The starting design was a 71-residue minibinder that laid two helices against a VOC family protein from Bacillales. The first helix ran along the target's loops, while the second lay across its strands.

Target sequence: MKSANPYIFVDQCVEVMTYYKGLFNCKVKNLQLDDSGKCFYGELHIGESIIHFSDTFGKTDAGNQVRISLVCESEDELKRVYESLSEDATITVPLQQTFWGGFHANLIDRFGIGWLLNYTQNSY

Starting binder sequence: HRRMLTEEELEEIKEMLQREVRALIRELRRLRASGEASEAEIARVERELEQMHTAFHSFMQAKRAQQAAQQ

On the first helix, Ile13, Met16 and Leu17 met the target's Phe99/Trp100 loop, and several arginines reached the loops around its Asp34 and Phe57. On the second, His53, Thr54, His57 and Gln61 faced the sheet. All structures and binding outcomes described here came from computational prediction rather than measurement.

The first mutant had leucine in place of the binder's Gln51, which had rested against the target's Val93. With this mutation, predicted binding held steady. The leucine found no lasting partner, which suggested that the Val93 contact counted for little. The starting design remained the running best.

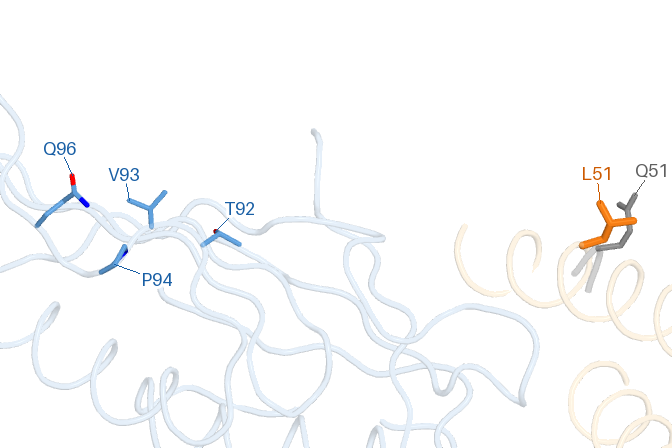
Leucine in place of Gln51 near the target's Thr92 and Val93, with the old side chain gray, the new one orange and target residues blue. The close-ups each come from a single predicted structure, whose polar contacts are dashed; some don't hold up in repeat predictions, and the text doesn't count them.

Next came lysine in place of Ser58, which had packed against and hydrogen-bonded to the target's His104. Modelled binding, given this mutation, stayed level. The binder took a different pose, however, with Lys58 touching the target's Leu33 and forming a salt bridge to its Asp35. The result thus said little about how lysine would suit the original site, and it was not kept.

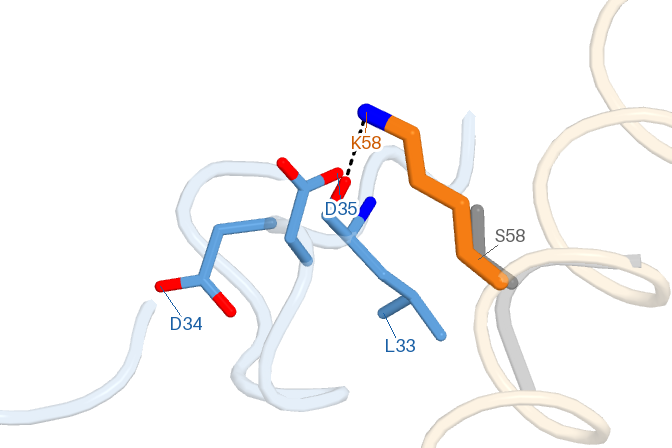
Lysine in place of Ser58 by the target's Leu33, Asp34 and Asp35, with the old binder laid onto the new pose.

One mutant combined leucine in place of Arg26, serine in place of Phe59 and glutamine in place of Arg64. Arg26 had paired with the target's Asp35, Phe59 had leaned on Trp100, and Arg64 had bonded to Tyr41, Glu43 and His52 while touching Ile50. Predicted binding was diminished, and no reliable pose emerged. Losing salt bridges and aromatic packing together was a plausible cause, but no single mutation could be blamed.

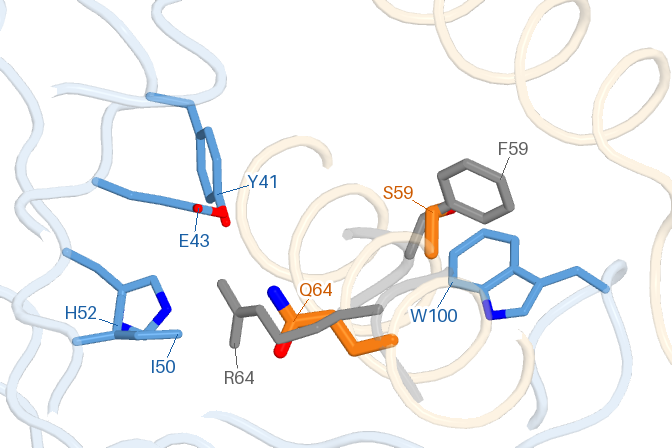
Glutamine in place of Arg64 and serine in place of Phe59, laid onto the earlier pose by the target's Tyr41, Glu43, His52 and Trp100.

Threonine was then tried in place of Glu46, which had lain against the target's Lys59. With threonine there, computed binding was about the same. The new residue still touched Lys59, so in this design the contact apparently needed no negative charge. Glu46 stayed.

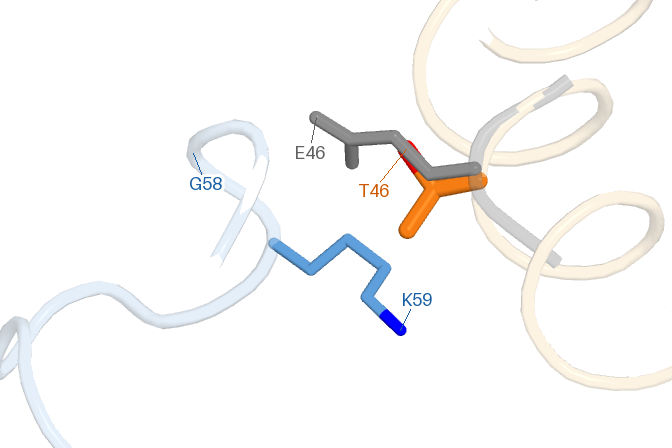
Threonine in place of Glu46 beside the target's Gly58 and Lys59.

Another mutant had glutamate in place of Leu17, a neighbor of the target's Trp100. Predicted binding dropped, and the binder could no longer be placed with confidence. A carboxylate is costly to strip of water, and it probably made a poor substitute for leucine against the indole ring.

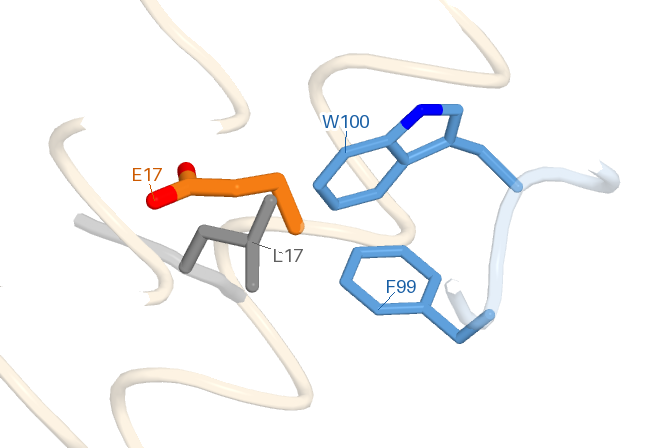
Glutamate in place of Leu17 near the target's Phe99 and Trp100.

Methionine in place of Arg2, lysine in place of Met60 and glutamate in place of Ala62 were examined together. Arg2 had contacted the target's Gly101 and Ser123, Met60 its Asn30 and Tyr41, and Ala62 its Thr120. Modelled binding was reduced, with no trustworthy pose. Putting charges at nonpolar contact sites may have been responsible, though the mutations were not separated.

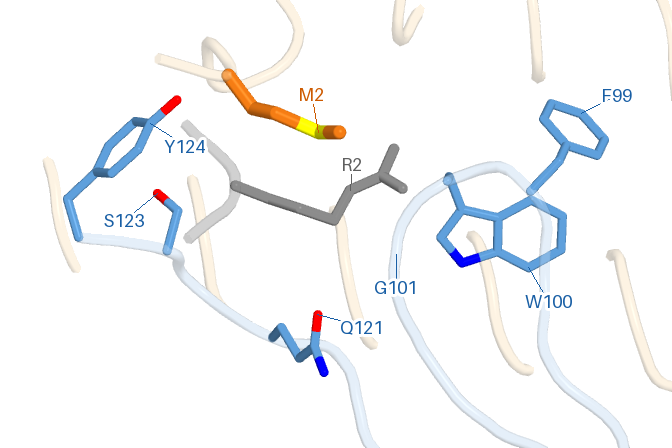
Methionine in place of Arg2, laid onto the earlier pose near the target's Gly101, Ser123 and Tyr124.

Asparagine went in place of Arg32, which had hydrogen-bonded to the backbone of the target's Phe57 and Gly58. With this mutation, expected binding held steady. The shorter side chain made no persistent contact, implying that those bonds were dispensable here. The running best was unchanged.

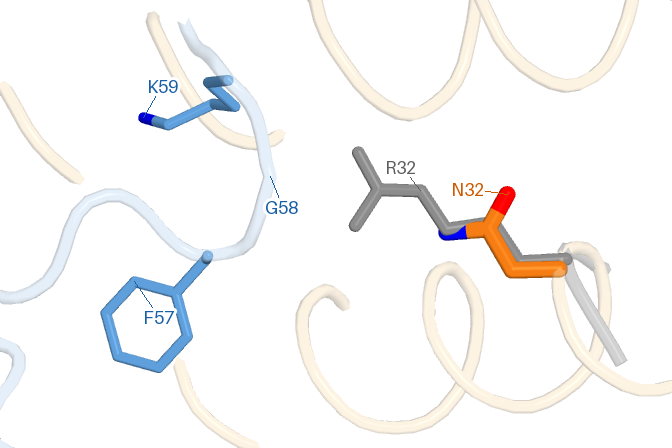
Asparagine in place of Arg32 near the target's Phe57, Gly58 and Lys59.

Histidine in place of Arg26 altered the binder's salt-bridge partner for the target's Asp35. Predicted binding stayed level. His26 did not engage the target, and neighboring contacts shifted a little. The bridge seemed to contribute little, making its loss a less likely explanation for the earlier triple mutant. The histidine was not retained.

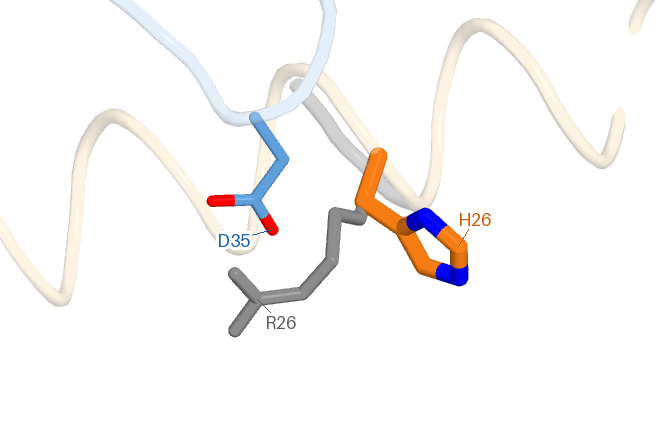
Histidine in place of Arg26 beside the target's Asp35.

Then came tryptophan in place of Leu10, a first-helix residue with no regular target contact. Computed binding was enhanced by it, and this mutant became the running best. The tryptophan made no regular contact either, so the interface offered no explanation for the gain.

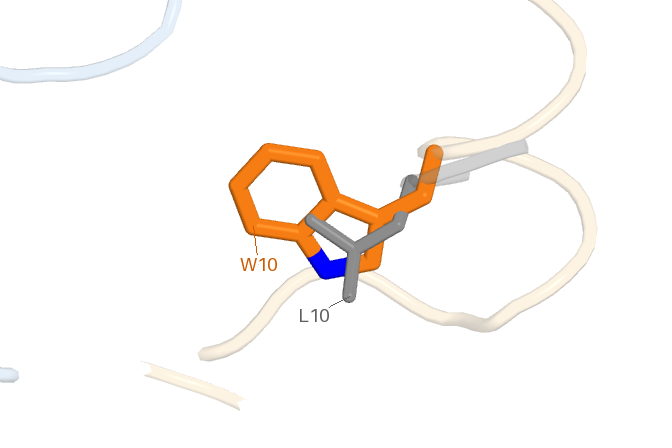
Tryptophan in place of Leu10, with no target residue close enough to be drawn.

On that background, glutamine was put in place of Arg22, which had hydrogen-bonded to the backbone of the target's Leu33 and lain against Asp34 and Phe40. With glutamine, predicted binding weakened. Only the Asp34 contact survived. Arginine's reach, and perhaps its positive charge beside an acidic loop, appeared to matter here, and it was kept.

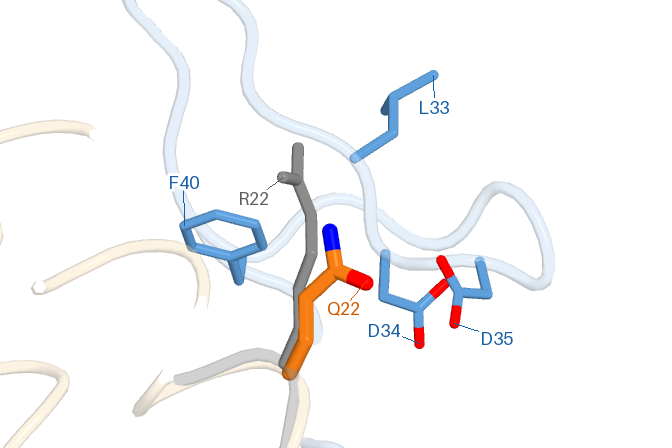
Glutamine in place of Arg22 by the target's Leu33, Asp34, Asp35 and Phe40.

The next mutant had histidine in place of Phe59, which had packed against the target's Trp100. Modelled binding dropped sharply, and no dependable pose was found. Histidine is aromatic but smaller and more polar, so the site probably needed a hydrophobic ring. That reading also fitted the earlier triple mutant with serine at this position.

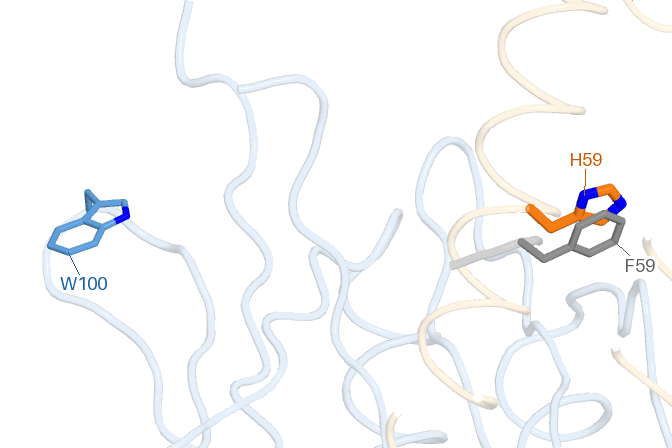
Histidine in place of Phe59 next to the target's Trp100.

Isoleucine was examined in place of His53, which in the running best had hydrogen-bonded to the target's Tyr7, Ser54 and the backbone of Phe40. Predicted binding was greatly enhanced, and the mutation was carried forward. Ile53 nestled against the target's Phe40 and Phe57, while the binder's Glu46 picked up contacts with Thr60. Hydrophobic packing among these rings was probably worth more than hydrogen bonds from a histidine that had to shed water to make them.

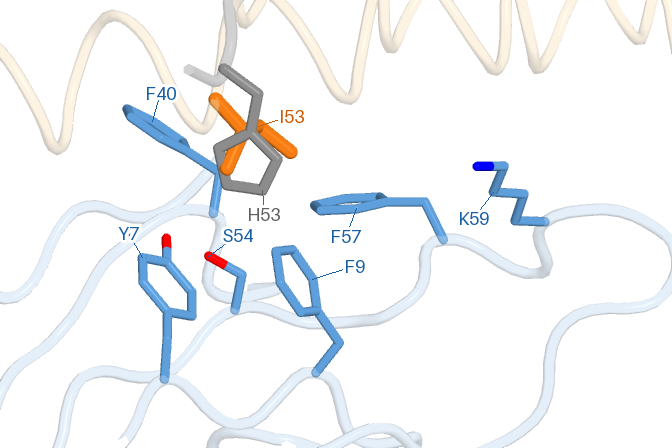
Isoleucine in place of His53 among the target's Tyr7, Phe9, Phe40, Ser54 and Phe57.

One mutant brought together glutamate in place of Ala43, leucine in place of Thr54 and leucine in place of Ala55. Ala43 had had no stable partner, Thr54 had touched the target's Leu116, and Ala55 had only grazed Trp100 and His104. With these mutations, computed binding improved, giving a new running best. Leu54 reached the target's Tyr7 and Phe9 as well as Leu116, and Leu55 packed against Trp100, as did the binder's Trp10 and Ala62. The new Glu43 met Thr60 but sat near the like-charged Asp61. Fuller hydrophobic packing was the likeliest reason, although no mutation could be credited alone.

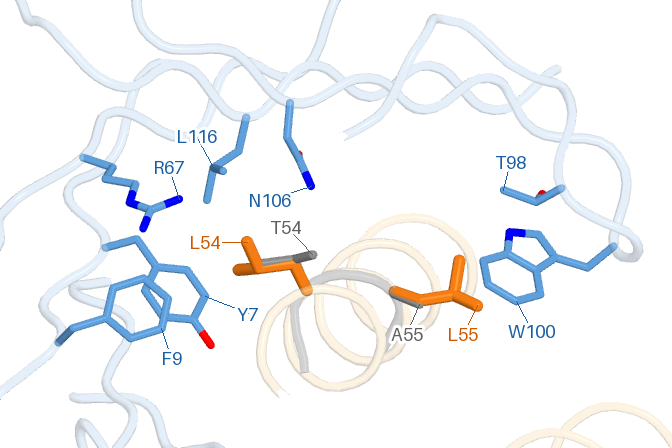
Leucines in place of Thr54 and Ala55 by the target's Tyr7, Phe9, Trp100 and Leu116.

Arginine in place of Met16, glutamate in place of Leu28 and glutamate in place of Leu54 followed as a set. Met16 had touched the target's Phe99, Leu28 had brushed Phe57, and Leu54 had sat against Tyr7, Phe9 and Leu116. Predicted binding fell steeply. Arg16 and Glu28 kept much the same contacts, whereas Glu54 left Tyr7 and Phe9 and bonded to Arg67 and Asn106. The new salt bridge may not have repaid the lost packing, but the other added charges could also have hurt.

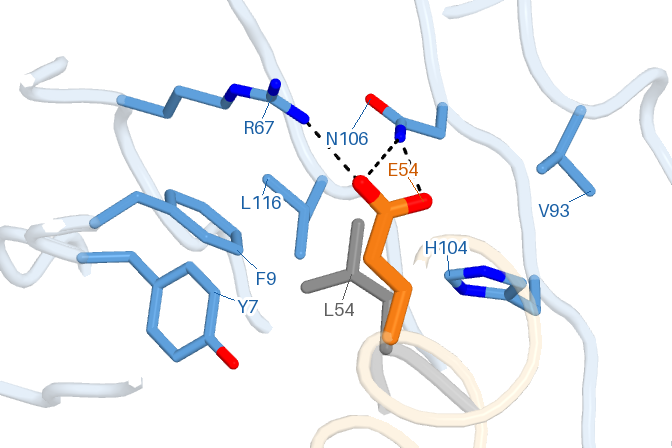
Glutamate in place of Leu54 among the target's Tyr7, Phe9, Arg67, Asn106 and Leu116.

Serine was examined in place of Arg2, which by then only skimmed the target's Gln121 and Tyr124. Modelled binding was essentially unaffected. Ser2 likewise made only glancing contacts, suggesting that this position carried little of the interface. The running best stood.

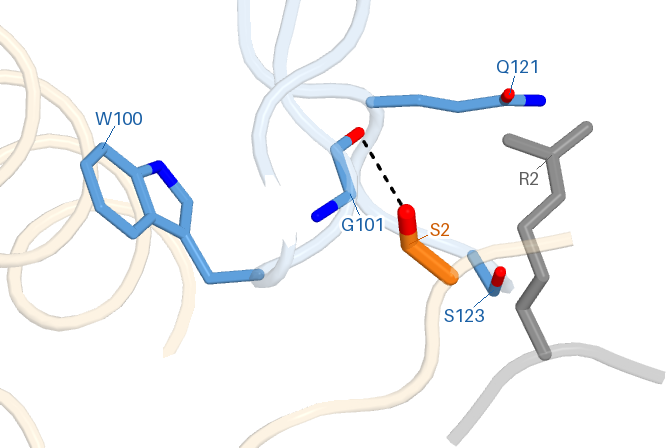
Serine in place of Arg2 near the target's Gly101, Gln121 and Ser123.

Glutamate went in place of Lys14, which had lain just within reach of the target's Gln32. With the charge reversed, expected binding held steady. Glu14 was just as marginal a neighbor, presumably because the position was largely exposed to solvent. It was not adopted.

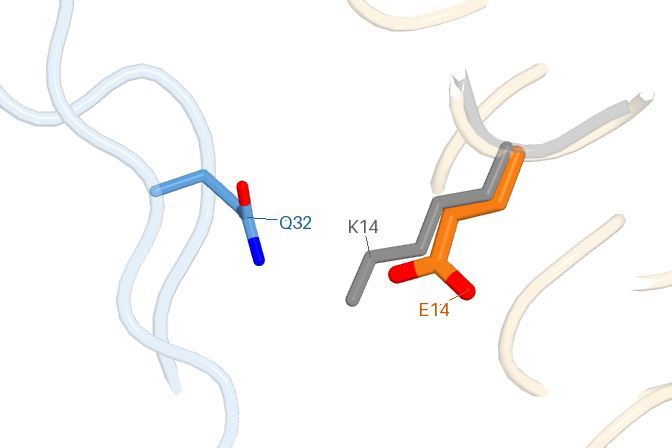
Glutamate in place of Lys14 near the target's Gln32.

Aspartate was tried in place of Glu46, which now packed against the target's Lys59 and Thr60 and hydrogen-bonded to both the side chain and backbone of Thr60. Predicted binding dropped sharply. Asp46 kept only the Lys59 contact, and the binder's Glu43 also lost Thr60. With the charge unchanged, the shorter reach was the likely cause. Threonine had been tolerated here, but in a design where the Thr60 bonds had not yet formed.

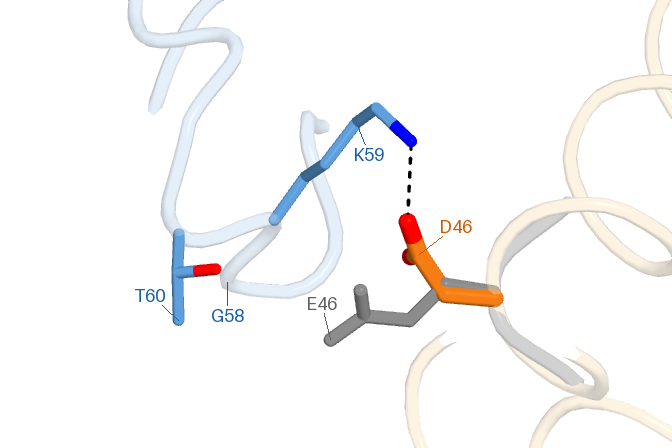
Aspartate in place of Glu46 beside the target's Gly58, Lys59 and Thr60.

Leucine was examined in place of Phe56, which had packed against the target's Gln32, Phe40 and Tyr41. Computed binding was little affected. Leu56 retained only Phe40, while the binder's Gln18 gained packing against Gln32 and Phe40, perhaps compensating. A ring did not seem essential here, though Phe56 stayed in the running best.

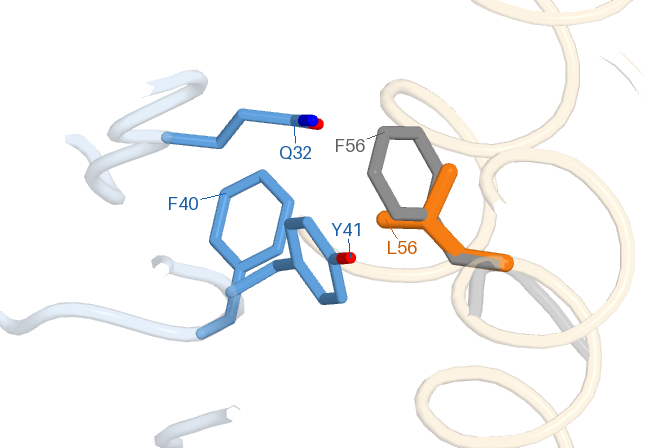
Leucine in place of Phe56 by the target's Gln32, Phe40 and Tyr41.

A further mutant had methionine in place of Leu5, tyrosine in place of Arg32 and tyrosine in place of Leu54. Leu5 had grazed the target's Trp100, Arg32 had held the backbone of Phe57 and Gly58, and Leu54 had contacted Tyr7, Phe9 and Leu116. With these mutations, predicted binding weakened greatly. Met5 packed against Trp100, and Tyr32 kept a bond to Gly58. Tyr54 lost Tyr7 but spread toward Arg67, Thr92 and Asn106, and the binder's Glu43 and Glu46 lost their hold on Thr60 in part or in full. The bulkier residues may have shifted the helix, but which was responsible remained unresolved.

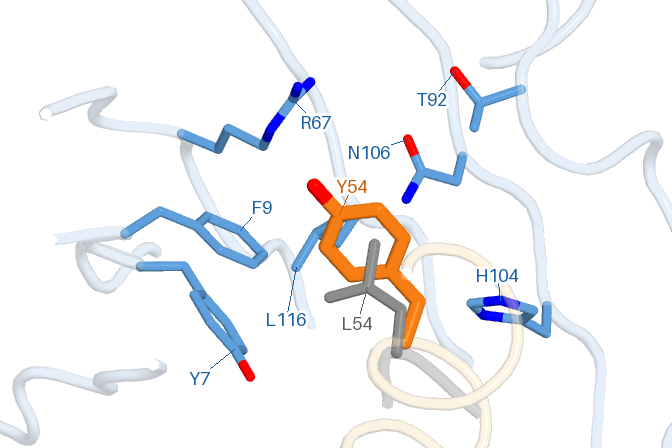
Tyrosine in place of Leu54 among the target's Tyr7, Phe9, Arg67, Thr92, Asn106 and Leu116.

The best design overall therefore carried Trp10, Glu43, Ile53, Leu54 and Leu55. Its interface was modelled with confidence, and it was predicted to bind far better than the start.

Final binder sequence: HRRMLTEEEWEEIKEMLQREVRALIRELRRLRASGEASEAEIERVERELEQMILLFHSFMQAKRAQQAAQQ

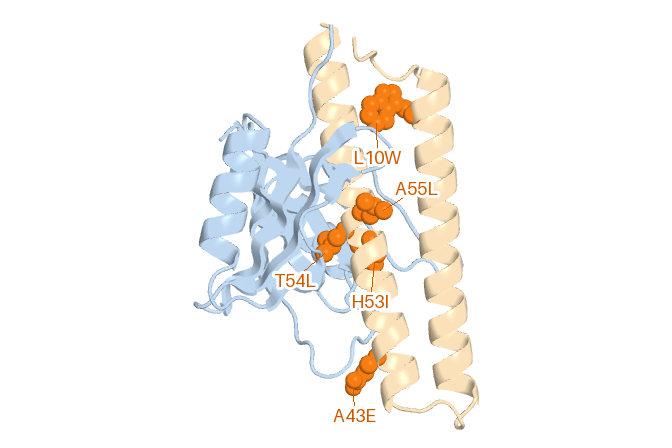
The whole final complex, with the target pale blue, the binder pale orange and side chains that differ from the start as orange spheres.

For this target, the predictions favored hydrophobic side chains on two aromatic patches. One, formed by the target's Tyr7, Phe9, Phe40 and Phe57, suited isoleucine at binder position 53 and probably leucine at 54, though the latter was never tested alone. The other, around the target's Trp100, called for leucine at binder position 17 and phenylalanine at 59, with Leu55 a plausible addition. Tryptophan was favored at 10, for reasons that stayed unclear.

Among polar contacts, the predictions favored long side chains at two sites: the binder's Arg22 reaching the target's Leu33 backbone, and its Glu46 reaching Thr60. Binder positions 2, 14, 26, 32, 51 and 56 tolerated the single mutations tried. The changes to avoid were charged or polar replacements for the binder's Leu17 and Phe59, shorter residues at 22 or at 46 once it held Thr60, and, less certainly, a charged or bulky residue at 54.